# Reading a minibinder interface on an Acinetobacter DUF2750 protein

Target, a DUF2750 domain-containing protein from an unclassified Acinetobacter: MSDFIVTEQQIKAILALDGESRYRHFIKEVVGKDEIWVLGTEDSWHLVGDENEDELLPIWPAKEYVQLYADSRNILDAKPFSVSLEDFMLKHVEGLLDDNLGIAVFMTPDGAGTTPSLKQFVGDI

Starting binder, 91 residues: GEPVFRIRVRFLSPPERERDRREFLRDLERVRVELDEFLRYPKSDDDYSDFRREIFRVALRLIERKYRREGLLDDDAAALIRELRRLVDER

Predicted starting complex, target first:
């Protein structure tokens, strides 16, 4: 069985889910794999803004979704990076709190995503 | 005979497990350092303090689960995790 073929079909199916279903899938996958994916460089991570000018860190459950997002937005100077889930909790949640940043969970190429509070997110892990 | 195969398998497993145990204990030491920094300041009943404690509980659960699955959670590591949890919950 080819993992690449199954992965492409799975990716398409997951991206077609509604936001709540993608959020549940995100939680299950990151807890199972012990990793979260972000878009960035060695020095900084890509952020997005919402309508209230709040800045959000987009996060994804797998490298392939980050790459699809970056491709769809023509982002050429950043790449996917993984962070262990425990490091995300210990270091990066605190950094987000200190900088008054939120998270955008599982953003699609079209820019849809879920924006839980950090407290709700930690509780769902 | 096969005594060579048994010797090589044991040598490969014990050195890798010892390296992995050092990595595991380093992960726990990192939690201990972060927790000590958090506890250095006066504690309060505010939402921030409660949230930081939940973060530590989640991190410890994730670390414990990861290393239990890999067969690295020995008695000394389990005792350290219990102590860290006690400190997280202490007022």

The target site is mostly helical. It combines hydrophobic side chains (V31, L85, M89, L90, V93, L97, L118, V122, I125) with acidic ones (D34, E86, D87, E94, D98) and with K91 and K119. The binder meets it mainly through helix 2, with help from helix 1.

All structures here are computed, so every binding effect is a prediction rather than a measurement. Each round changes the parent sequence, the best design so far.

## Round 1: F51L

Binder F51, on helix 2, rests against target V93, L97, L118, K119 and V122. What is the predicted binding outcome of F51L?

Result: Essentially unchanged binding, so the parent stays. The pose shifts, and leucine keeps L97, K119 and V122 while losing V93 and L118. A smaller hydrophobic side chain apparently suffices.

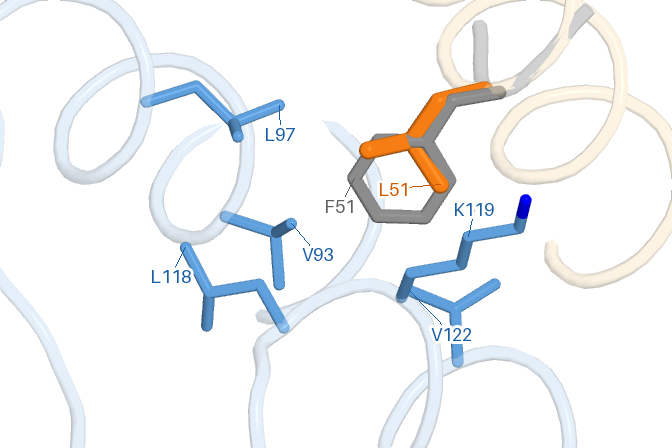
F51L in close-up, with the old side chain gray, the new one orange, and target V93, L97, L118, K119 and V122 blue. These views use one predicted model apiece and draw its polar contacts as dashes; the text counts only contacts that most of the models share.

## Round 2: F51Y

Tyrosine adds a hydroxyl to the ring facing that same target patch. Would F51Y make the binder better?

Result: Probably not; it looks far worse and is dropped. The model cannot place the binder reliably. Since leucine is tolerated, the likely problem is fitting a polar hydroxyl into a largely nonpolar space.

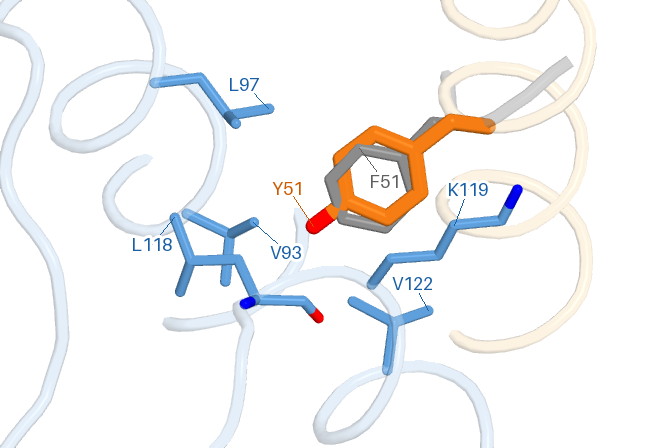
F51Y with target V93, L97, L118, K119 and V122.

## Round 3: D27S+I55V+V58T

Binder D27, on helix 1, lies near the like-charged target E86. On helix 2, I55 touches target M89, V93 and V122, and V58 touches M89 and I125. If the parent acquires these changes, which way would predicted binding move?

Result: Downward, most likely, so the parent stays. S27 hydrogen-bonds to E86 and T58 keeps its neighbors, but V55 loses V93. Binder R65 also loses its hydrogen bond to the backbone of target V31, and binder K66 its salt bridge to E86. No single change can be blamed.

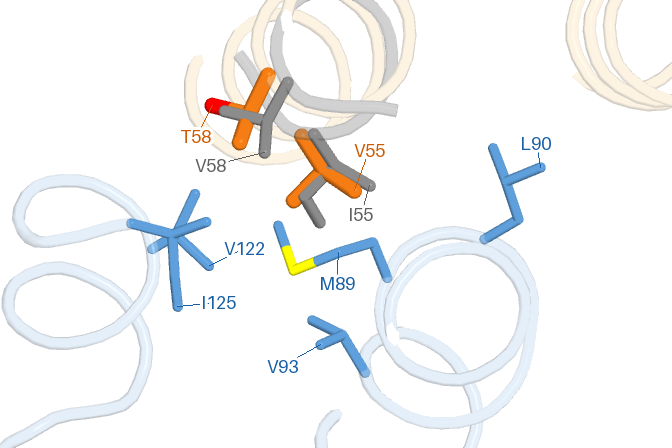
I55V and V58T with target M89, L90, V93, V122 and I125.

## Round 4: F51Y+E54H+R65L

Along binder helix 2, F51 sits in its hydrophobic patch, E54 touches target V122, and R65 contacts target V31 and hydrogen-bonds to its backbone. Does this combination strengthen the binder's modeled hold?

Result: No, predicted binding gets much weaker, and the changes are dropped. No dependable pose emerges. F51Y does this alone, so little can be learned about the other two.

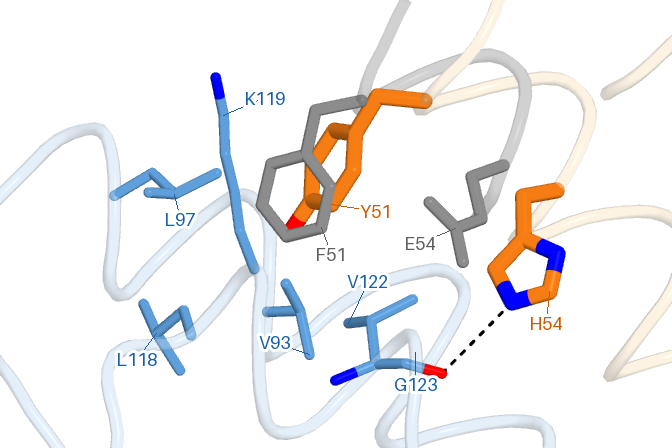
F51Y and E54H with target V93, L97, L118, K119, V122 and G123.

## Round 5: K66E

Binder K66, late in helix 2, forms a salt bridge with target E86. Would the K66E variant be expected to bind less well than the parent?

Result: Yes, far less well, and it is set aside. The placement becomes uncertain. Reversing the charge probably turns attraction into repulsion near target E86 and D34.

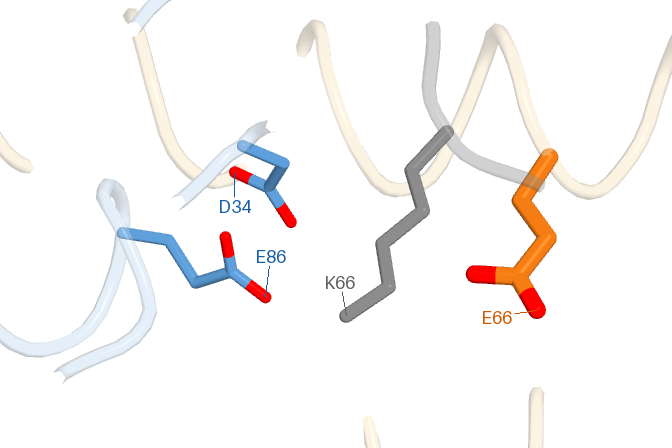
K66E, laid onto the earlier design's pose, with target D34 and E86.

## Round 6: K66L

Leucine puts an uncharged side chain where the binder's lysine pairs with target E86. Should K66L go into affinity maturation?

Result: No; it seems to undermine predicted binding. L66 touches target D34 in a shifted pose, binder R30 gains target K91, and binder R52 stops resting against E94. The penalty is milder than with glutamate, consistent with losing an attraction without adding a repulsion.

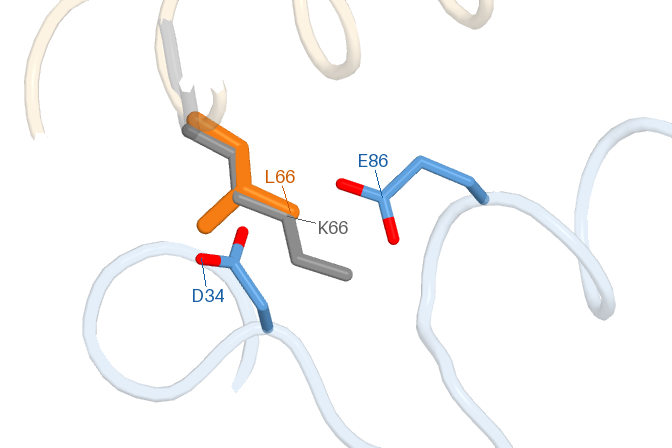
K66L with target D34 and E86.

## Round 7: R52W+R61M

On binder helix 2, R52 lies against target E94 and forms a salt bridge with it, while R61 hydrogen-bonds to the backbone of target I125. How does R52W+R61M affect predicted binding?

Result: Binding is impaired, and the parent stays. W52 touches E94 and L97, M61 finds no lasting partner, and binder L62 loses I125 as the pose shifts. The added hydrophobic contact probably cannot repay the lost polar bonds, though the two changes are not separated.

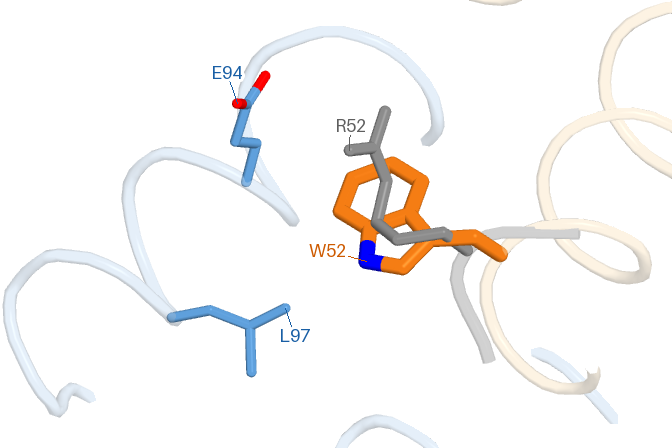
R52W with target E94 and L97.

## Round 8: Y48R+I55V+A59M

On binder helix 2, Y48 grazes target L97 and D98, I55 touches M89, V93 and V122, and A59 touches L90. Would these changes make the binder better?

Result: Probably, yes; this becomes the parent sequence. R48 forms salt bridges with E94 and D98 and lies against L97. M59 spans E86, M89 and L90, while V55 gives up V93.

Elsewhere, binder R52 gains a hydrogen bond to the L90 backbone and binder E34 no longer sits close to the like-charged E94, although binder L62 loses L85 and I63 loses E86. Better charge pairing and fuller packing plausibly contribute, but the credit belongs to the set.

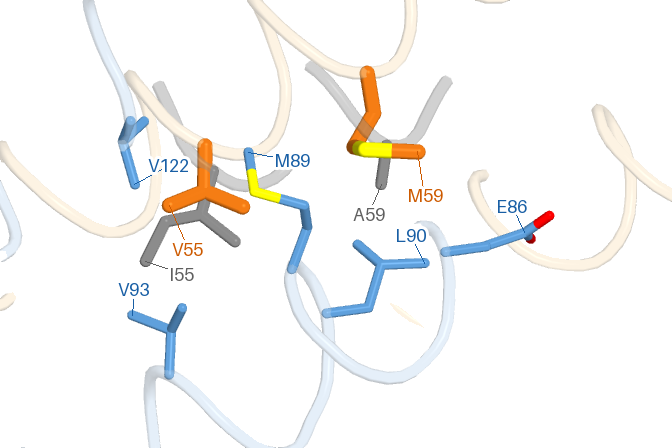
I55V and A59M with target E86, M89, L90, V93 and V122.

## Round 9: D27S

Binder D27 still places a negative charge near target E86. If the parent acquires D27S alone, which way would predicted binding move?

Result: Upward, most likely, and the change is carried forward. S27 hydrogen-bonds to E86, and binder R30 gains contact with L90. Serine probably helps by replacing repulsion with a hydrogen bond, a benefit that round 3 does not reveal.

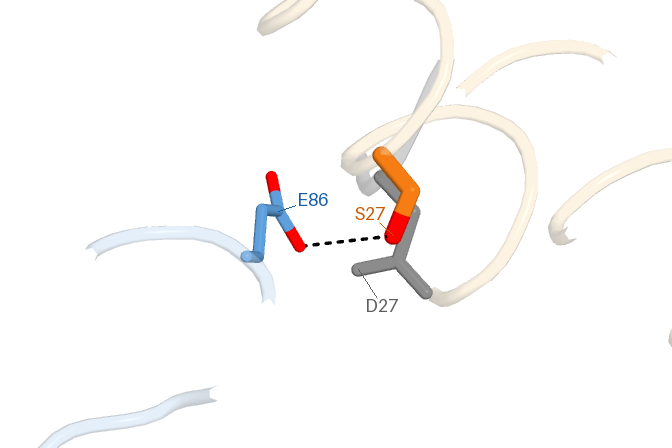
D27S with target E86.

## Round 10: F11G+V58T

Binder F11 lies in a loop with no persistent target contact, while V58 now touches target M89, V122 and I125. Does F11G+V58T strengthen the modeled hold?

Result: Yes, predicted binding strengthens, giving a new parent. T58 keeps M89 and I125 and hydrogen-bonds to the V122 backbone, and binder loop residue K43 gains a salt bridge with E94. Threonine may suit this spot because it adds a hydroxyl to a valine-like shape. G11 stays off the target, and its share of the gain is unknown.

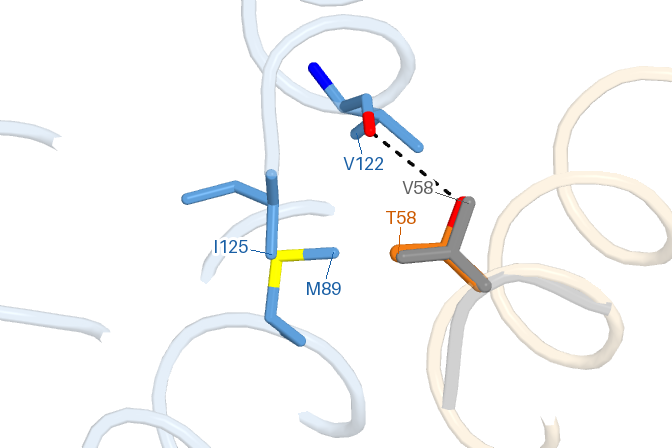
V58T with target M89, V122 and I125.

## Round 11: F56Y

Binder F56, on helix 2, rests against target L90. Would the F56Y variant be expected to bind less well than the parent?

Result: Yes, less well, so F56 stays. Y56 still touches L90, but binder R48 loses its E94 salt bridge, R52 its bond to the L90 backbone, and R30 its packing against D87. The hydroxyl may disturb the surrounding fit more than new contacts from binder R48, E54 and V55 can offset.

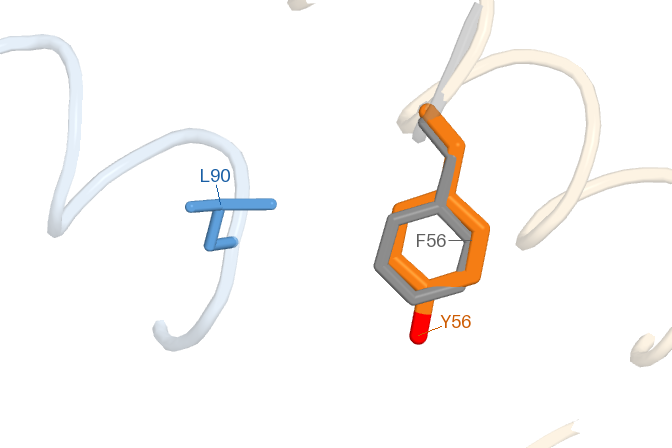
F56Y with target L90.

## Round 12: V31A

The binder's own V31, on helix 1, now only brushes target L90. Should V31A go into affinity maturation?

Result: No; it seems to undermine predicted binding severely. Alanine also brushes L90, so the direct contact explains little. The pose shifts, and binder R26 and R30 lose their salt bridges to E86, suggesting that valine helps position helix 1.

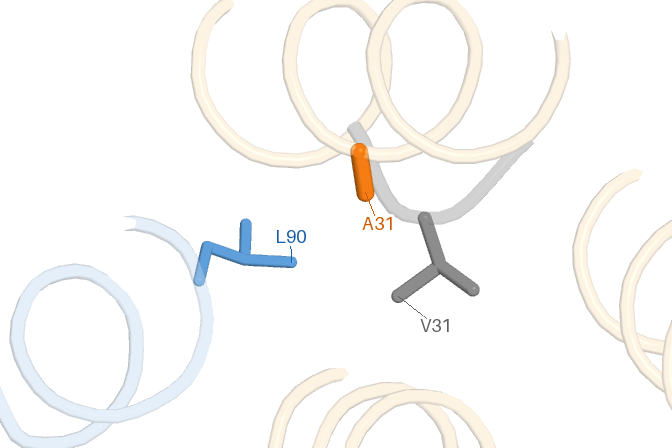
Binder V31A with target L90.

## Round 13: E54D+L62A

On binder helix 2, E54 skims target V122, and L62 contacts target V31 and I125. What is the predicted binding outcome of E54D+L62A?

Result: Impaired binding, so neither is kept. D54 gains a salt bridge with K119, but A62 is no longer in steady contact with the target. Lost hydrophobic packing is the likelier cause, though neither change is tested alone.

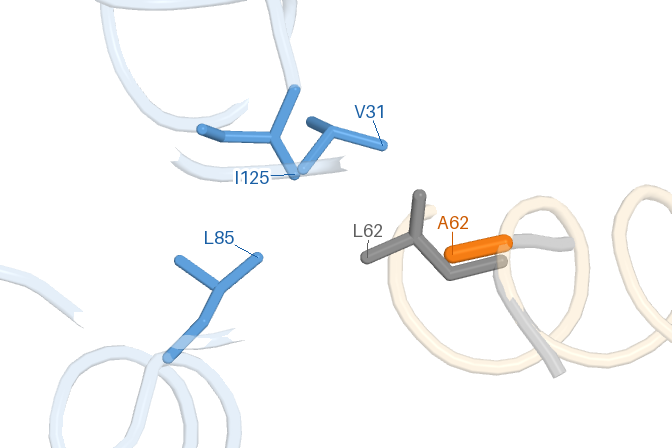
L62A with target V31, L85 and I125.

## Round 14: K43R

Binder K43 reaches from its loop to form a salt bridge with target E94. Would K43R make the binder better?

Result: Probably not; predicted binding looks unchanged, and K43 stays. R43 keeps the bridge and also lies against E94, while binder R48 loses its E94 bridge and bonds to the L97 backbone. Either positive side chain appears adequate.

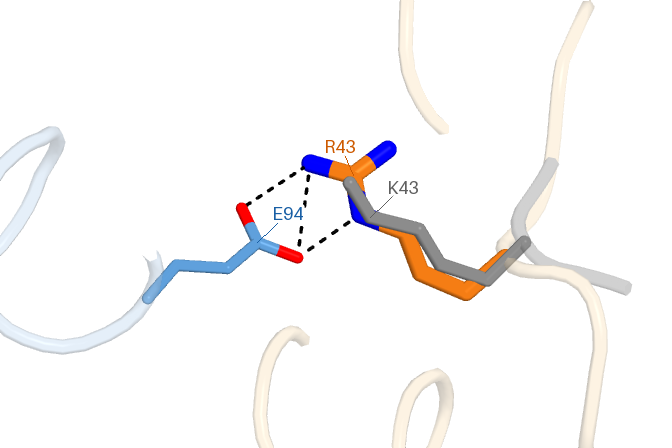
K43R with target E94.

## Round 15: M59Y+R61Q+K66V

Binder M59 covers target E86, M89 and L90. R61 now only grazes target V122, G123 and I125, and K66 target V31 and D34. If the parent acquires these changes, which way would predicted binding move?

Result: Sharply downward, most likely, so the parent stays. Y59 keeps methionine's neighbors and hydrogen-bonds to E86, but Q61 and V66 make no lasting contact. Binder R48 loses its E94 bridge, and L62 loses target V31. Removing positive charge near an acidic target may hurt, as may tyrosine's bulk; the causes cannot be separated.

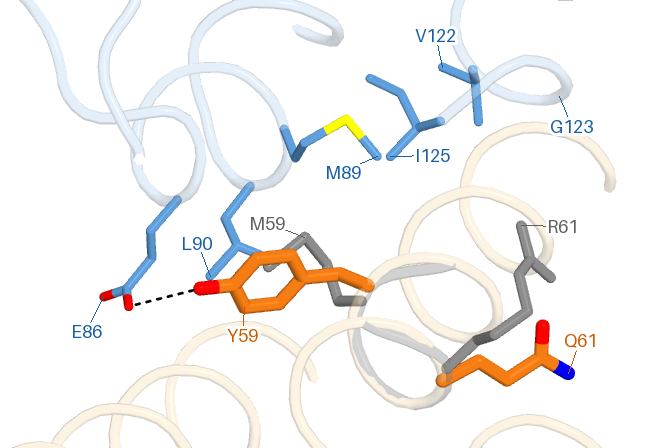
M59Y and R61Q with target E86, M89, L90, V122, G123 and I125.

## Round 16: S27D+R61K

Binder S27 hydrogen-bonds to target E86, and R61 lightly touches target V122, G123 and I125. Does S27D+R61K strengthen the modeled hold?

Result: No, predicted binding gets much weaker, and both are dropped. D27 again sits near E86, binder R26 loses its E86 salt bridge, and K61 just grazes I125. Round 9 points to restored repulsion as one cause, though R61K may contribute.

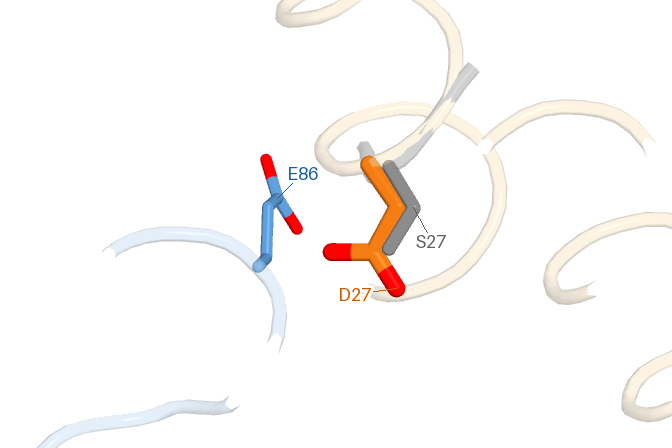
S27D with target E86.

## What this target wants from a binder

The best design comes from round 10 and carries F11G+D27S+Y48R+I55V+V58T+A59M. It is predicted to bind far better than the start, with a confidently modeled interface.

Final binder: GEPVFRIRVRGLSPPERERDRREFLRSLERVRVELDEFLRYPKSDDDRSDFRREVFRTMLRLIERKYRREGLLDDDAAALIRELRRLVDER

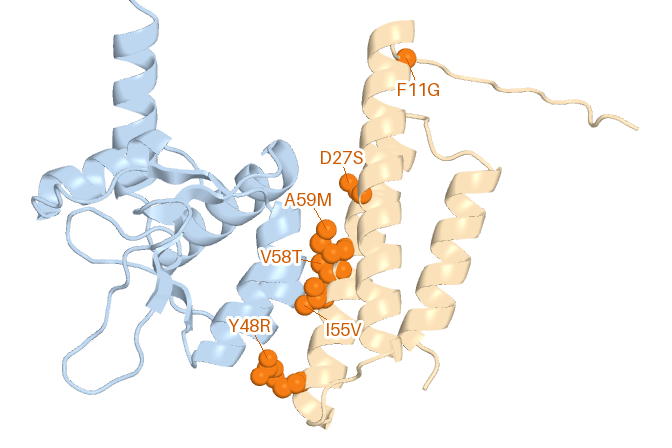
The final complex, with the target pale blue, the binder pale orange, and side chains that differ from the start as orange spheres.

The predictions favor a hydrophobic center on binder helix 2. F51 covers the patch around target V93, L97 and V122, where leucine also serves. V55, F56 and M59 cover M89 and L90, and L62 reaches target V31 and I125. T58 adds a hydrogen bond to the target backbone, as does R52.

Around this center, they favor positive or neutral polar side chains facing the target's acids. Binder R26, S27 and R30 meet E86, with R30 also pairing with D87. R48 pairs with E94 and D98, and lysine or arginine at 43 pairs with E94.

The predictions argue against acids at binder positions 27 and 66, tyrosine at 51 or 56, and alanine at 31. Less certainly, they discourage shrinking L62 or replacing R52 or R61. Even lightly engaged residues can matter, and a change deserves judging in context: all three from round 3 end up in the best design.